# Interface mutations in a minibinder against a bacterial toxin

The target is a bacterial toxin with the sequence: MMAYTLVISPVARDDLKQIYQYGALNWGISRATSYLEHIKEQLWHLTEHPEMGVMRDELLPAMRSLSVDSHVVFYRLQELQVQIVRVLHARQDPQLHIK

The starting minibinder is: MSRRERFYRLAKRAYLLAARILEEAPGTPQATETASILADVYLTMAELLDPSYPGFSEADVRRVRRYLRRLVELEREVREAKRAA

Structure prediction before any mutation:
């Protein structure tokens, strides 16, 4: 049985940073931390169940998405990696942010 | 003291100082920059909990030390702005 590894792209890391920054300013540090921990838990869950997200080939080949609270994780499966491409708010248009 | 212990001590100090700035100066540019610093410190810690990258680098320690110095400056700016108000 092959294990997937988690790879977070620089752009996705910046997405997560912006989510935390917004949360710390608007909900407080404790809630921002809890929110980001939940997203992180779901990213690790993907390494055990990489196909659980919805296929999004219309955005890019091999792209998938997984909804987590108010955000959507966009990732692809390649080279035994769950590659996190973006983490966008559910109201953002992925066509405008994924290239 | 190990690199891990140095990192955690600096990160804890940064967290406590950042929390104080955010509580005392909501809606200020200092609060915005403080939240940005705290987010980067948090993500560094989250990356270090990644089984693929189990260690701390000297660059991580240097970055958190720089952040702590910047947070001290931001707290000073907040205090000076309150005295001028």
């Amino acid at each position: 049985m092959m294990a997937y590894t988690l790879v977070i792209s620089p752009v996705a890391r910046d997405d997560l940073k912006q989510i935390y920054q917004y949360g710390a300013l608007n909900w407080g540090i404790s809630r921002a931390t809890s929110y980001l921990e939940h997203i992180k838990e779901q990213l690790w869950h993907l390494t055990e169940h990489p196909e659980m997200g919805v296929m999004r080939d219309e955005l890019l080949p091999a792209m998938r998405s997984l909804s987590v609270d108010s955000h959507v994780v966009f990732y692809r499966l390649q080279e035994l990696q769950v590659q996190i491409v973006r983490v966008l708010h559910a109201r953002q248009d992925p066509q405008l942010h994924i290239k | 003291m190990s690199r891990r212990e140095r990192f955690y001590r600096l990160a804890k100090r940064a967290y406590l100082l950042a929390a104080r700035i955010l509580e005392e100066a909501p809606g200020t540019p200092q609060a915005t920059e403080t939240a940005s610093i705290l987010a980067d410190v948090y993500l560094t810690m989250a990356e270090l909990l990644d089984p693929s990258y189990p260690g701390f680098s000297e660059a991580d320690v240097r970055r958190v030390r720089r952040y702590l110095r910047r947070l001290v400056e931001l707290e000073r700016e907040v205090r000076e702005a309150k005295r001028a108000a």

All structures and outcomes described here are computational predictions, and none has been confirmed by experiment.

## 1. L22H and A46K

In the starting design, the first parent, binder Leu22 rests against target Ile29, while Ala46 grazes target Lys40. Computed against this parent, the pair is strongly negative for binding. The mutant cannot be placed reliably on the target, so contacts offer no explanation.

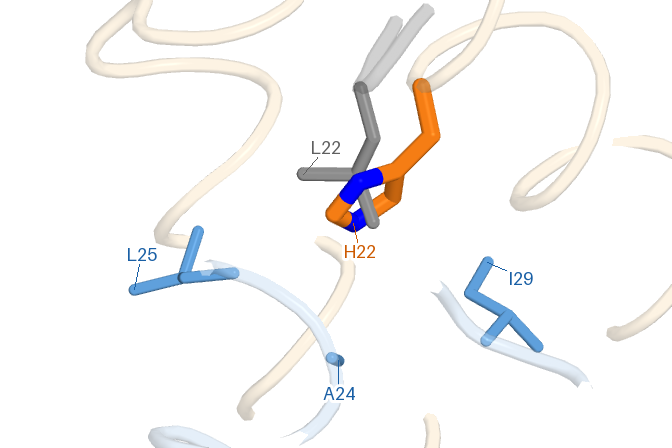
L22H beside target Ala24, Leu25 and Ile29, with the old side chain gray, the new one orange and target residues blue. Throughout, dashed lines are the polar contacts of just the one model drawn; the description keeps to bonds found in a majority of the models.

## 2. Y42I and A46M

On the binder's second helix, Tyr42 contacts target Tyr20 and Leu36 and hydrogen-bonds to Glu37, whereas Ala46 scarcely reaches the target. With both mutations in place, the binder is predicted to outperform the parent, and it becomes the new parent.

Ile42 keeps only target Tyr20, but Met46 takes over Leu36 and Glu37 and forms a backbone hydrogen bond with Lys40. Binder Thr44 also gains a hydrogen bond to target Arg13. The long, flexible methionine plausibly covers surface that tyrosine vacates, although neither mutation is tested alone.

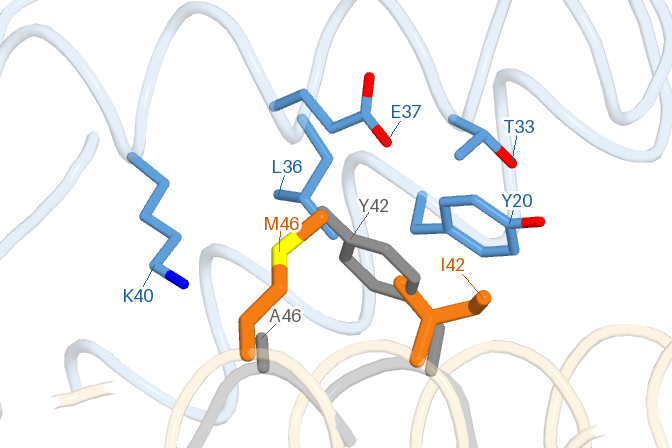
Y42I and A46M with target Tyr20, Leu36, Glu37 and Lys40.

## 3. A35Q and S36L

Binder Ala35 sits against target Gln21 and Leu25, and Ser36 brushes the same glutamine. Relative to the parent, predicted binding deteriorates sharply. No dependable complex emerges; one possibility is that position 35 lacks room for glutamine.

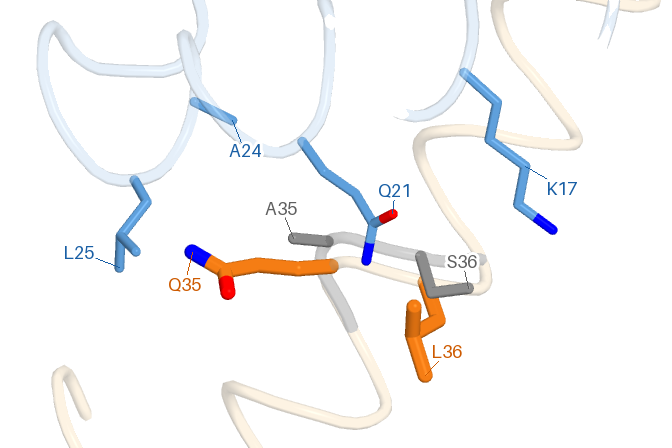
A35Q and S36L with target Lys17, Gln21 and Leu25.

## 4. Y15L and A31F

Tyr15, on the binder's first helix, leans on target Ile29, and Ala31 lies at the edge of target Leu25. With these mutations, the modelled target is engaged far worse than by the parent.

Phe31 reaches target Ala24 and Leu25, but Leu15 finds no lasting partner. Despite gains elsewhere, binder Ala35, Leu38 and Leu43 lose target Leu25, Ile29 and Lys17, respectively, suggesting that the second helix sits differently.

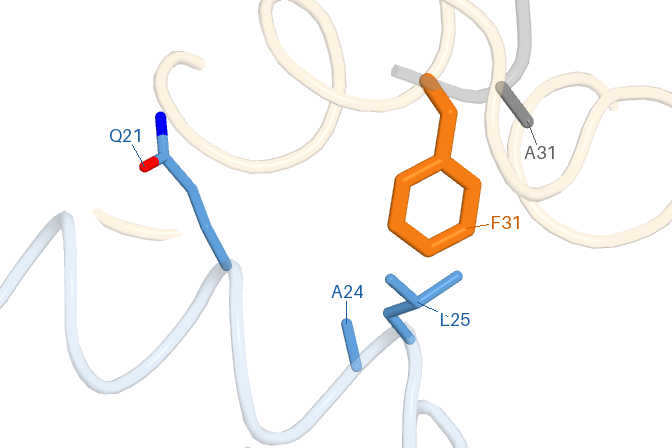
A31F with target Gln21, Ala24 and Leu25.

## 5. D40S and L43H

Binder Asp40 forms a salt bridge with target Arg13, and Leu43 nestles among target Arg13, Leu16, Lys17 and Leu36. Per the model, the pair probably lowers affinity greatly. The binding geometry is uncertain, but removing a charge pair while making a hydrophobic contact polar could account for the loss.

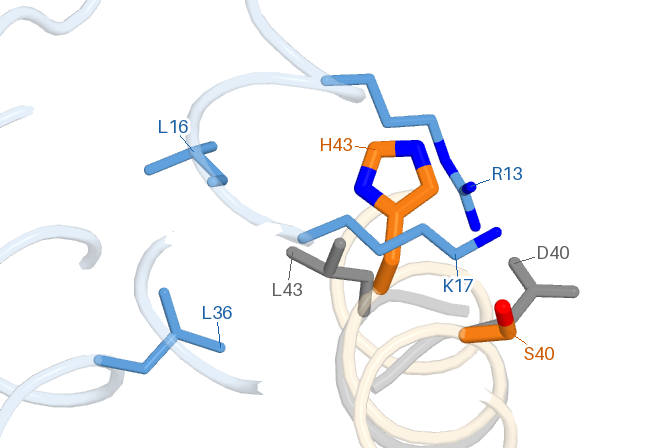
L43H and D40S, overlaid on the parent's pose, with target Arg13, Leu16, Lys17 and Leu36.

## 6. A39N and L43V

Binder Ala39 fits against target Lys17 and Tyr20, one helical turn from where Leu43 meets target Leu16. The computed effect is strongly negative for binding, and the mutant has no convincing placement. Asparagine may crowd a close-fitting site, and valine may fall short of the surface leucine covers.

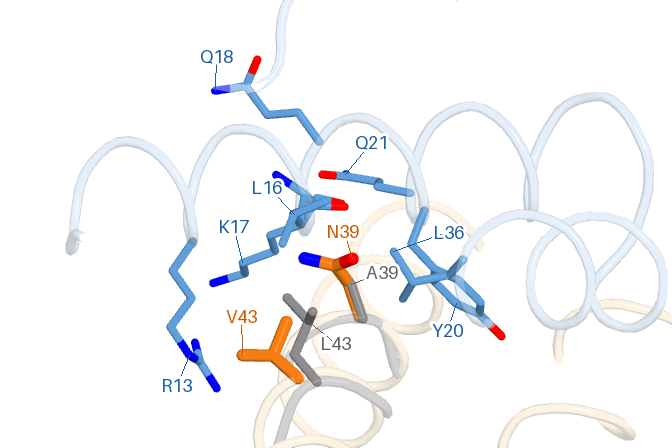
L43V and A39N, overlaid on the parent's pose, with target Arg13, Leu16, Lys17 and Tyr20.

## 7. A35L and A39I

These two binder alanines face the target helix running from Lys17 to Leu25. With both enlarged, the binder is predicted to underperform the parent by a wide margin. Its orientation is unresolved, though the result suggests that small side chains let the helices approach closely.

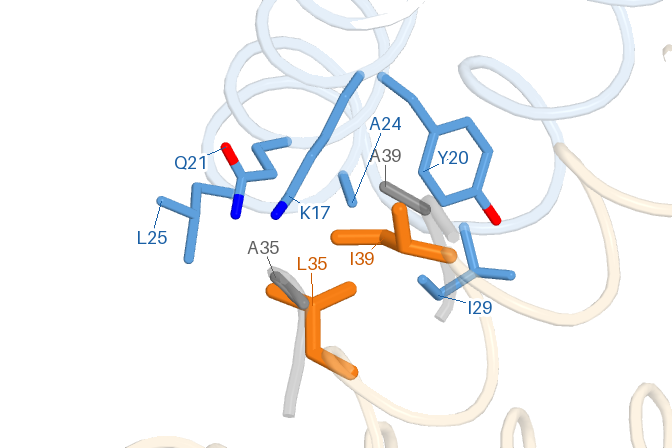
A39I and A35L with target Lys17, Tyr20, Gln21 and Leu25.

## 8. D40T and M46V

Binder Asp40 pairs with target Arg13, while Met46 spans target Leu36, Glu37 and Lys40. Relative to the parent, modelled binding deteriorates severely.

Thr40 hydrogen-bonds to target Lys17, Val46 only skims target Lys40, and binder Thr44 loses its bond to target Arg13. The likely costs are lost charge at one position and lost reach at the other.

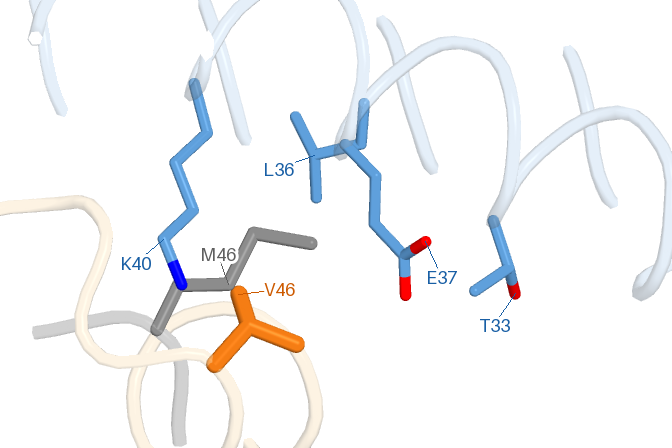
M46V with target Leu36, Glu37 and Lys40.

## 9. S36L and L43Y

Binder Ser36 makes marginal contact with target Gln21, and Leu43 occupies the patch around target Leu16. With both replaced, the target is expected to be engaged worse than by the parent.

Binder Leu36 now lies against target Gln21, and Tyr43 retains target Arg13, Leu16 and Lys17. However, binder Asp40 switches from target Arg13 to Lys17, and Thr44 loses its hydrogen bond. The larger ring may disturb the interactions around that arginine.

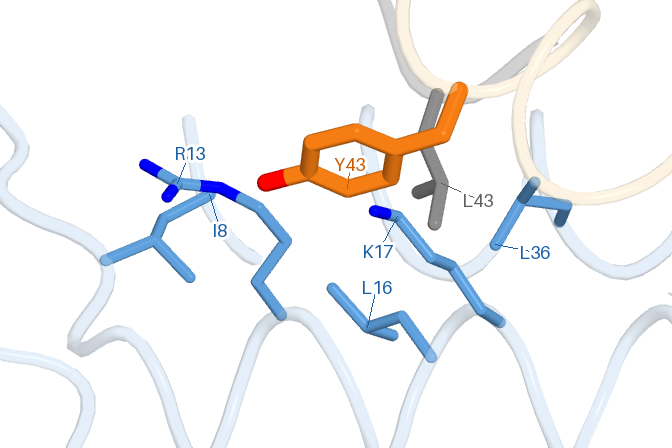
L43Y with target Arg13, Leu16 and Lys17.

## 10. Y15V and M46K

Binder Tyr15 covers target Ile29, and Met46 lies across target Leu36 and Glu37. Per the model, these mutations probably lower affinity.

Lys46 keeps target Leu36 and forms a salt bridge with Glu37, but Val15 makes no consistent contact. The new charge pair apparently fails to compensate for losing the tyrosine, the methionine or both.

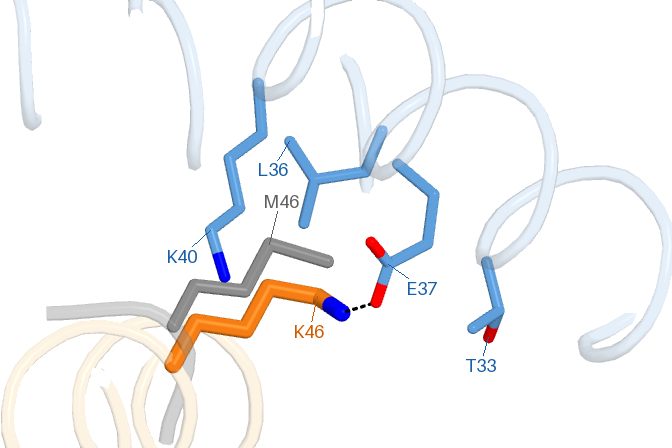
M46K with target Leu36, Glu37 and Lys40.

## 11. A35F and L38V

Binder Ala35 faces target Gln21 and Leu25, while Leu38 bridges target Tyr20 and Ile29. Computed against the parent, the pair is heavily negative for binding. No trustworthy arrangement results. Crowding at position 35 is again plausible, as is a gap left by the shorter valine.

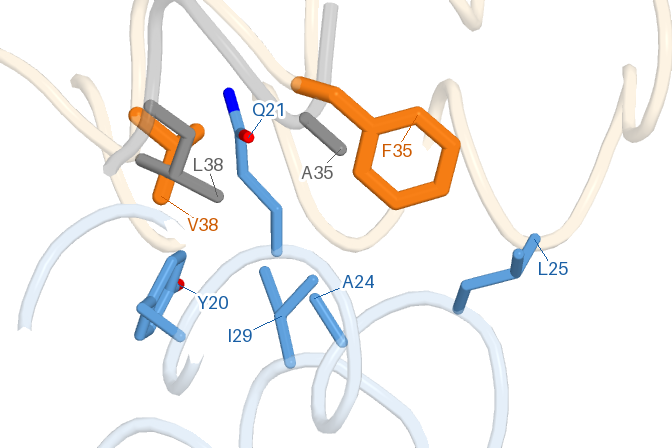
A35F and L38V with target Tyr20, Gln21, Leu25 and Ile29.

## 12. L22H and M46Q

Binder Leu22 and Met46 make hydrophobic contacts with target Ile29 and Leu36, respectively. With both made polar, the binder is predicted to fall far below the parent.

His22 touches target Ala24 and Ile29, whereas Gln46 retains only target Lys40. Binder Ile42 picks up target Thr33 and Leu36, and Ala35 loses target Leu25. Since glutamine approaches methionine in length, nonpolar character may matter at position 46, although histidine could share the blame.

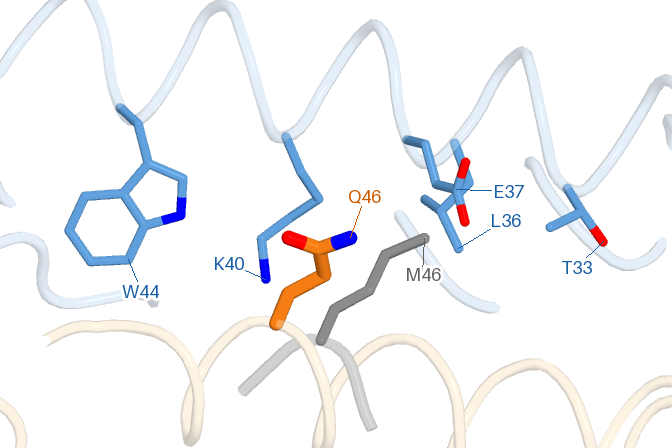
M46Q with target Leu36, Glu37 and Lys40.

## 13. T44Q and M46E

Binder Thr44 hydrogen-bonds to target Arg13, and Met46 adjoins target Leu36 and Glu37. Relative to the parent, predicted binding deteriorates greatly. The complex is too uncertain to assign contacts, but repulsion between the new glutamate and target Glu37 is a possible cause.

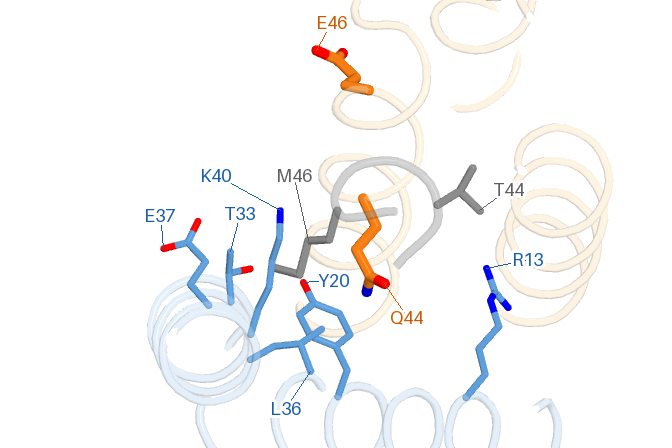
M46E and T44Q, overlaid on the parent's pose, with target Arg13, Leu36, Glu37 and Lys40.

## 14. A31F and P51I

Binder Ala31 hardly meets target Leu25, and Pro51, in the loop after the second helix, rests on target Trp44. With these mutations, the modelled target is engaged less well than by the parent.

Ile51 has no stable contact, and Phe31 again reaches target Ala24 and Leu25. Binder Asp40 and Ile42 gain interactions, but Ala35, Leu38 and Leu43 suffer the same losses as in mutant 4. This recurrence suggests that phenylalanine displaces the helix.

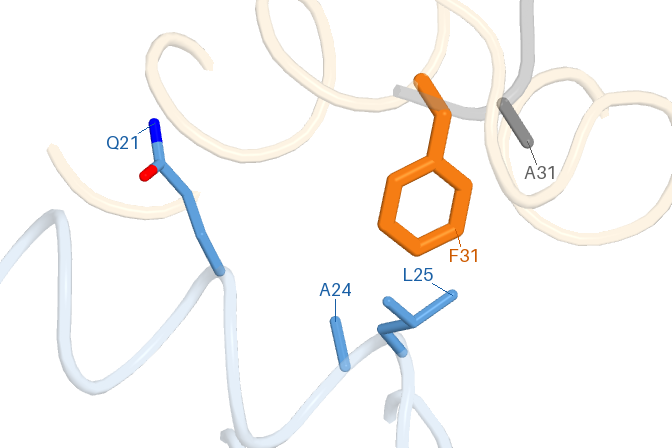
A31F near target Gln21, Ala24 and Leu25.

## 15. T44D and P51N

Binder Thr44 offers target Arg13 a neutral hydrogen-bond partner, while Pro51 contacts target Trp44. Per the model, the pair probably boosts affinity, and this mutant becomes the parent.

Asp44 forms a salt bridge with target Arg13, which binder Glu47 relinquishes. Target Lys17 gains a salt bridge from binder Asp40 and a hydrogen bond from Ser36. Asn51 merely grazes target Leu6, and Met46 loses target Glu37. Better charge pairing is a reasonable explanation, but the loop mutation may also contribute.

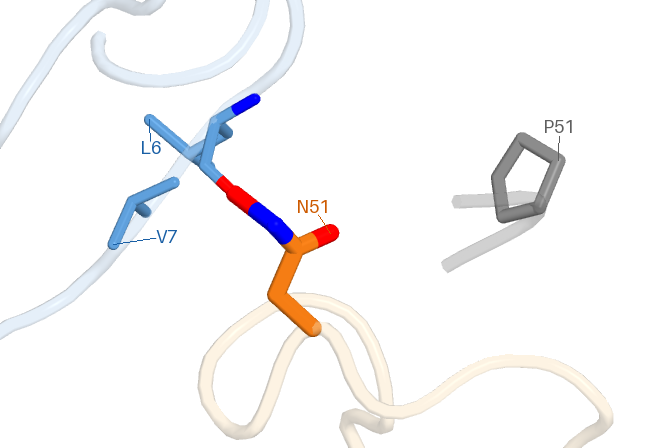
P51N, with the previous binder overlaid on the new pose, beside target Leu6 and Val7.

## 16. S36D and L43I

Binder Ser36 now hydrogen-bonds to target Lys17, and Leu43 contacts target Arg13, Leu16 and Lys17. Computed against the new parent, the mutations are strongly negative for binding.

Yet Asp36 forms a salt bridge with target Lys17, Ile43 keeps leucine's partners, and further interactions appear elsewhere. The contacts do not explain this result.

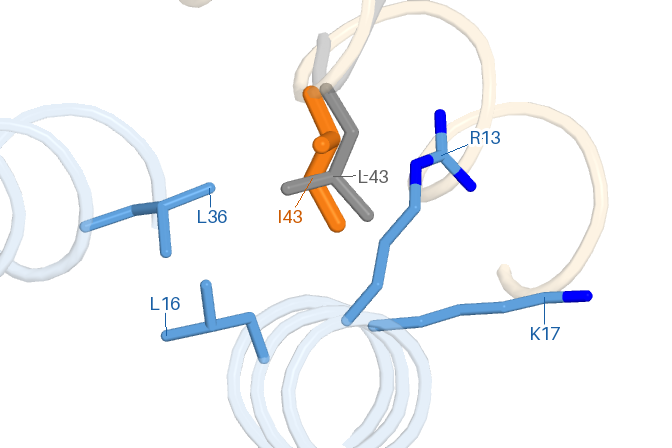
L43I with target Arg13, Leu16 and Lys17.

## 17. I42Y and N51P

Both mutations restore starting residues, where binder Ile42 touches target Tyr20 and Asn51 skims target Leu6. With the reversions in place, the binder is predicted to underperform the parent.

Tyr42 regains target Leu36 and its hydrogen bond to Glu37, but Pro51 finds no regular partner. Binder Met46 loses target Leu36, suggesting that tyrosine and methionine compete for one surface.

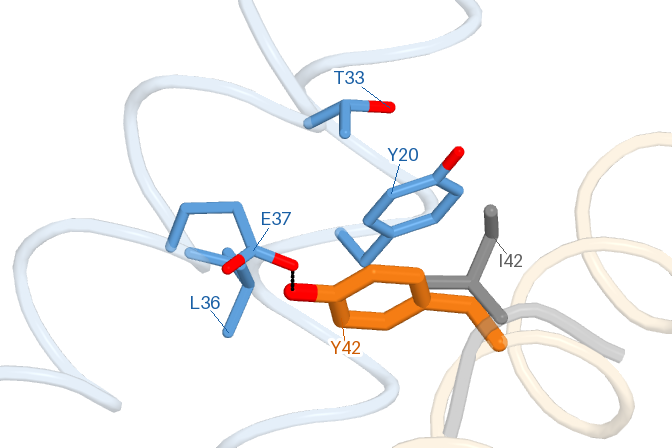
I42Y with target Tyr20, Leu36 and Glu37.

## The final design and the target's preferences

The best design is mutant 15, which carries Y42I, T44D, A46M and P51N. Its interface is modelled with confidence, and it is predicted to bind far better than the starting design.

Its sequence is: MSRRERFYRLAKRAYLLAARILEEAPGTPQATETASILADVILDMMELLDNSYPGFSEADVRRVRRYLRRLVELEREVREAKRAA

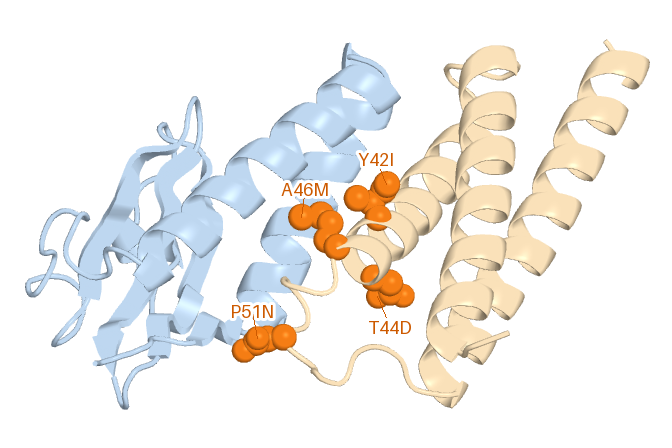
The final complex, with the target pale blue, the binder pale orange and side chains that differ from the start as orange spheres.

Because every mutant carries paired mutations, preferences at single positions remain inferences. The predictions favor an interface carried by the binder's second helix, with small Ala35 and Ala39 against the target helix and Leu43 beside target Leu16. Binder Leu38, supported by Tyr15 and Leu22, covers target Ile29. Compact Ile42 on target Tyr20 appears to leave room for long, nonpolar Met46 on target Leu36 and Lys40, while aspartates at binder positions 40 and 44 complement target Arg13 and Lys17.

The predictions disfavor bulk at binder positions 31, 35 and 39, shorter side chains at 15 and 38, and loss of charge at 40. They likewise disfavor short or polar residues at 46 and every tested replacement of Leu43, even isoleucine.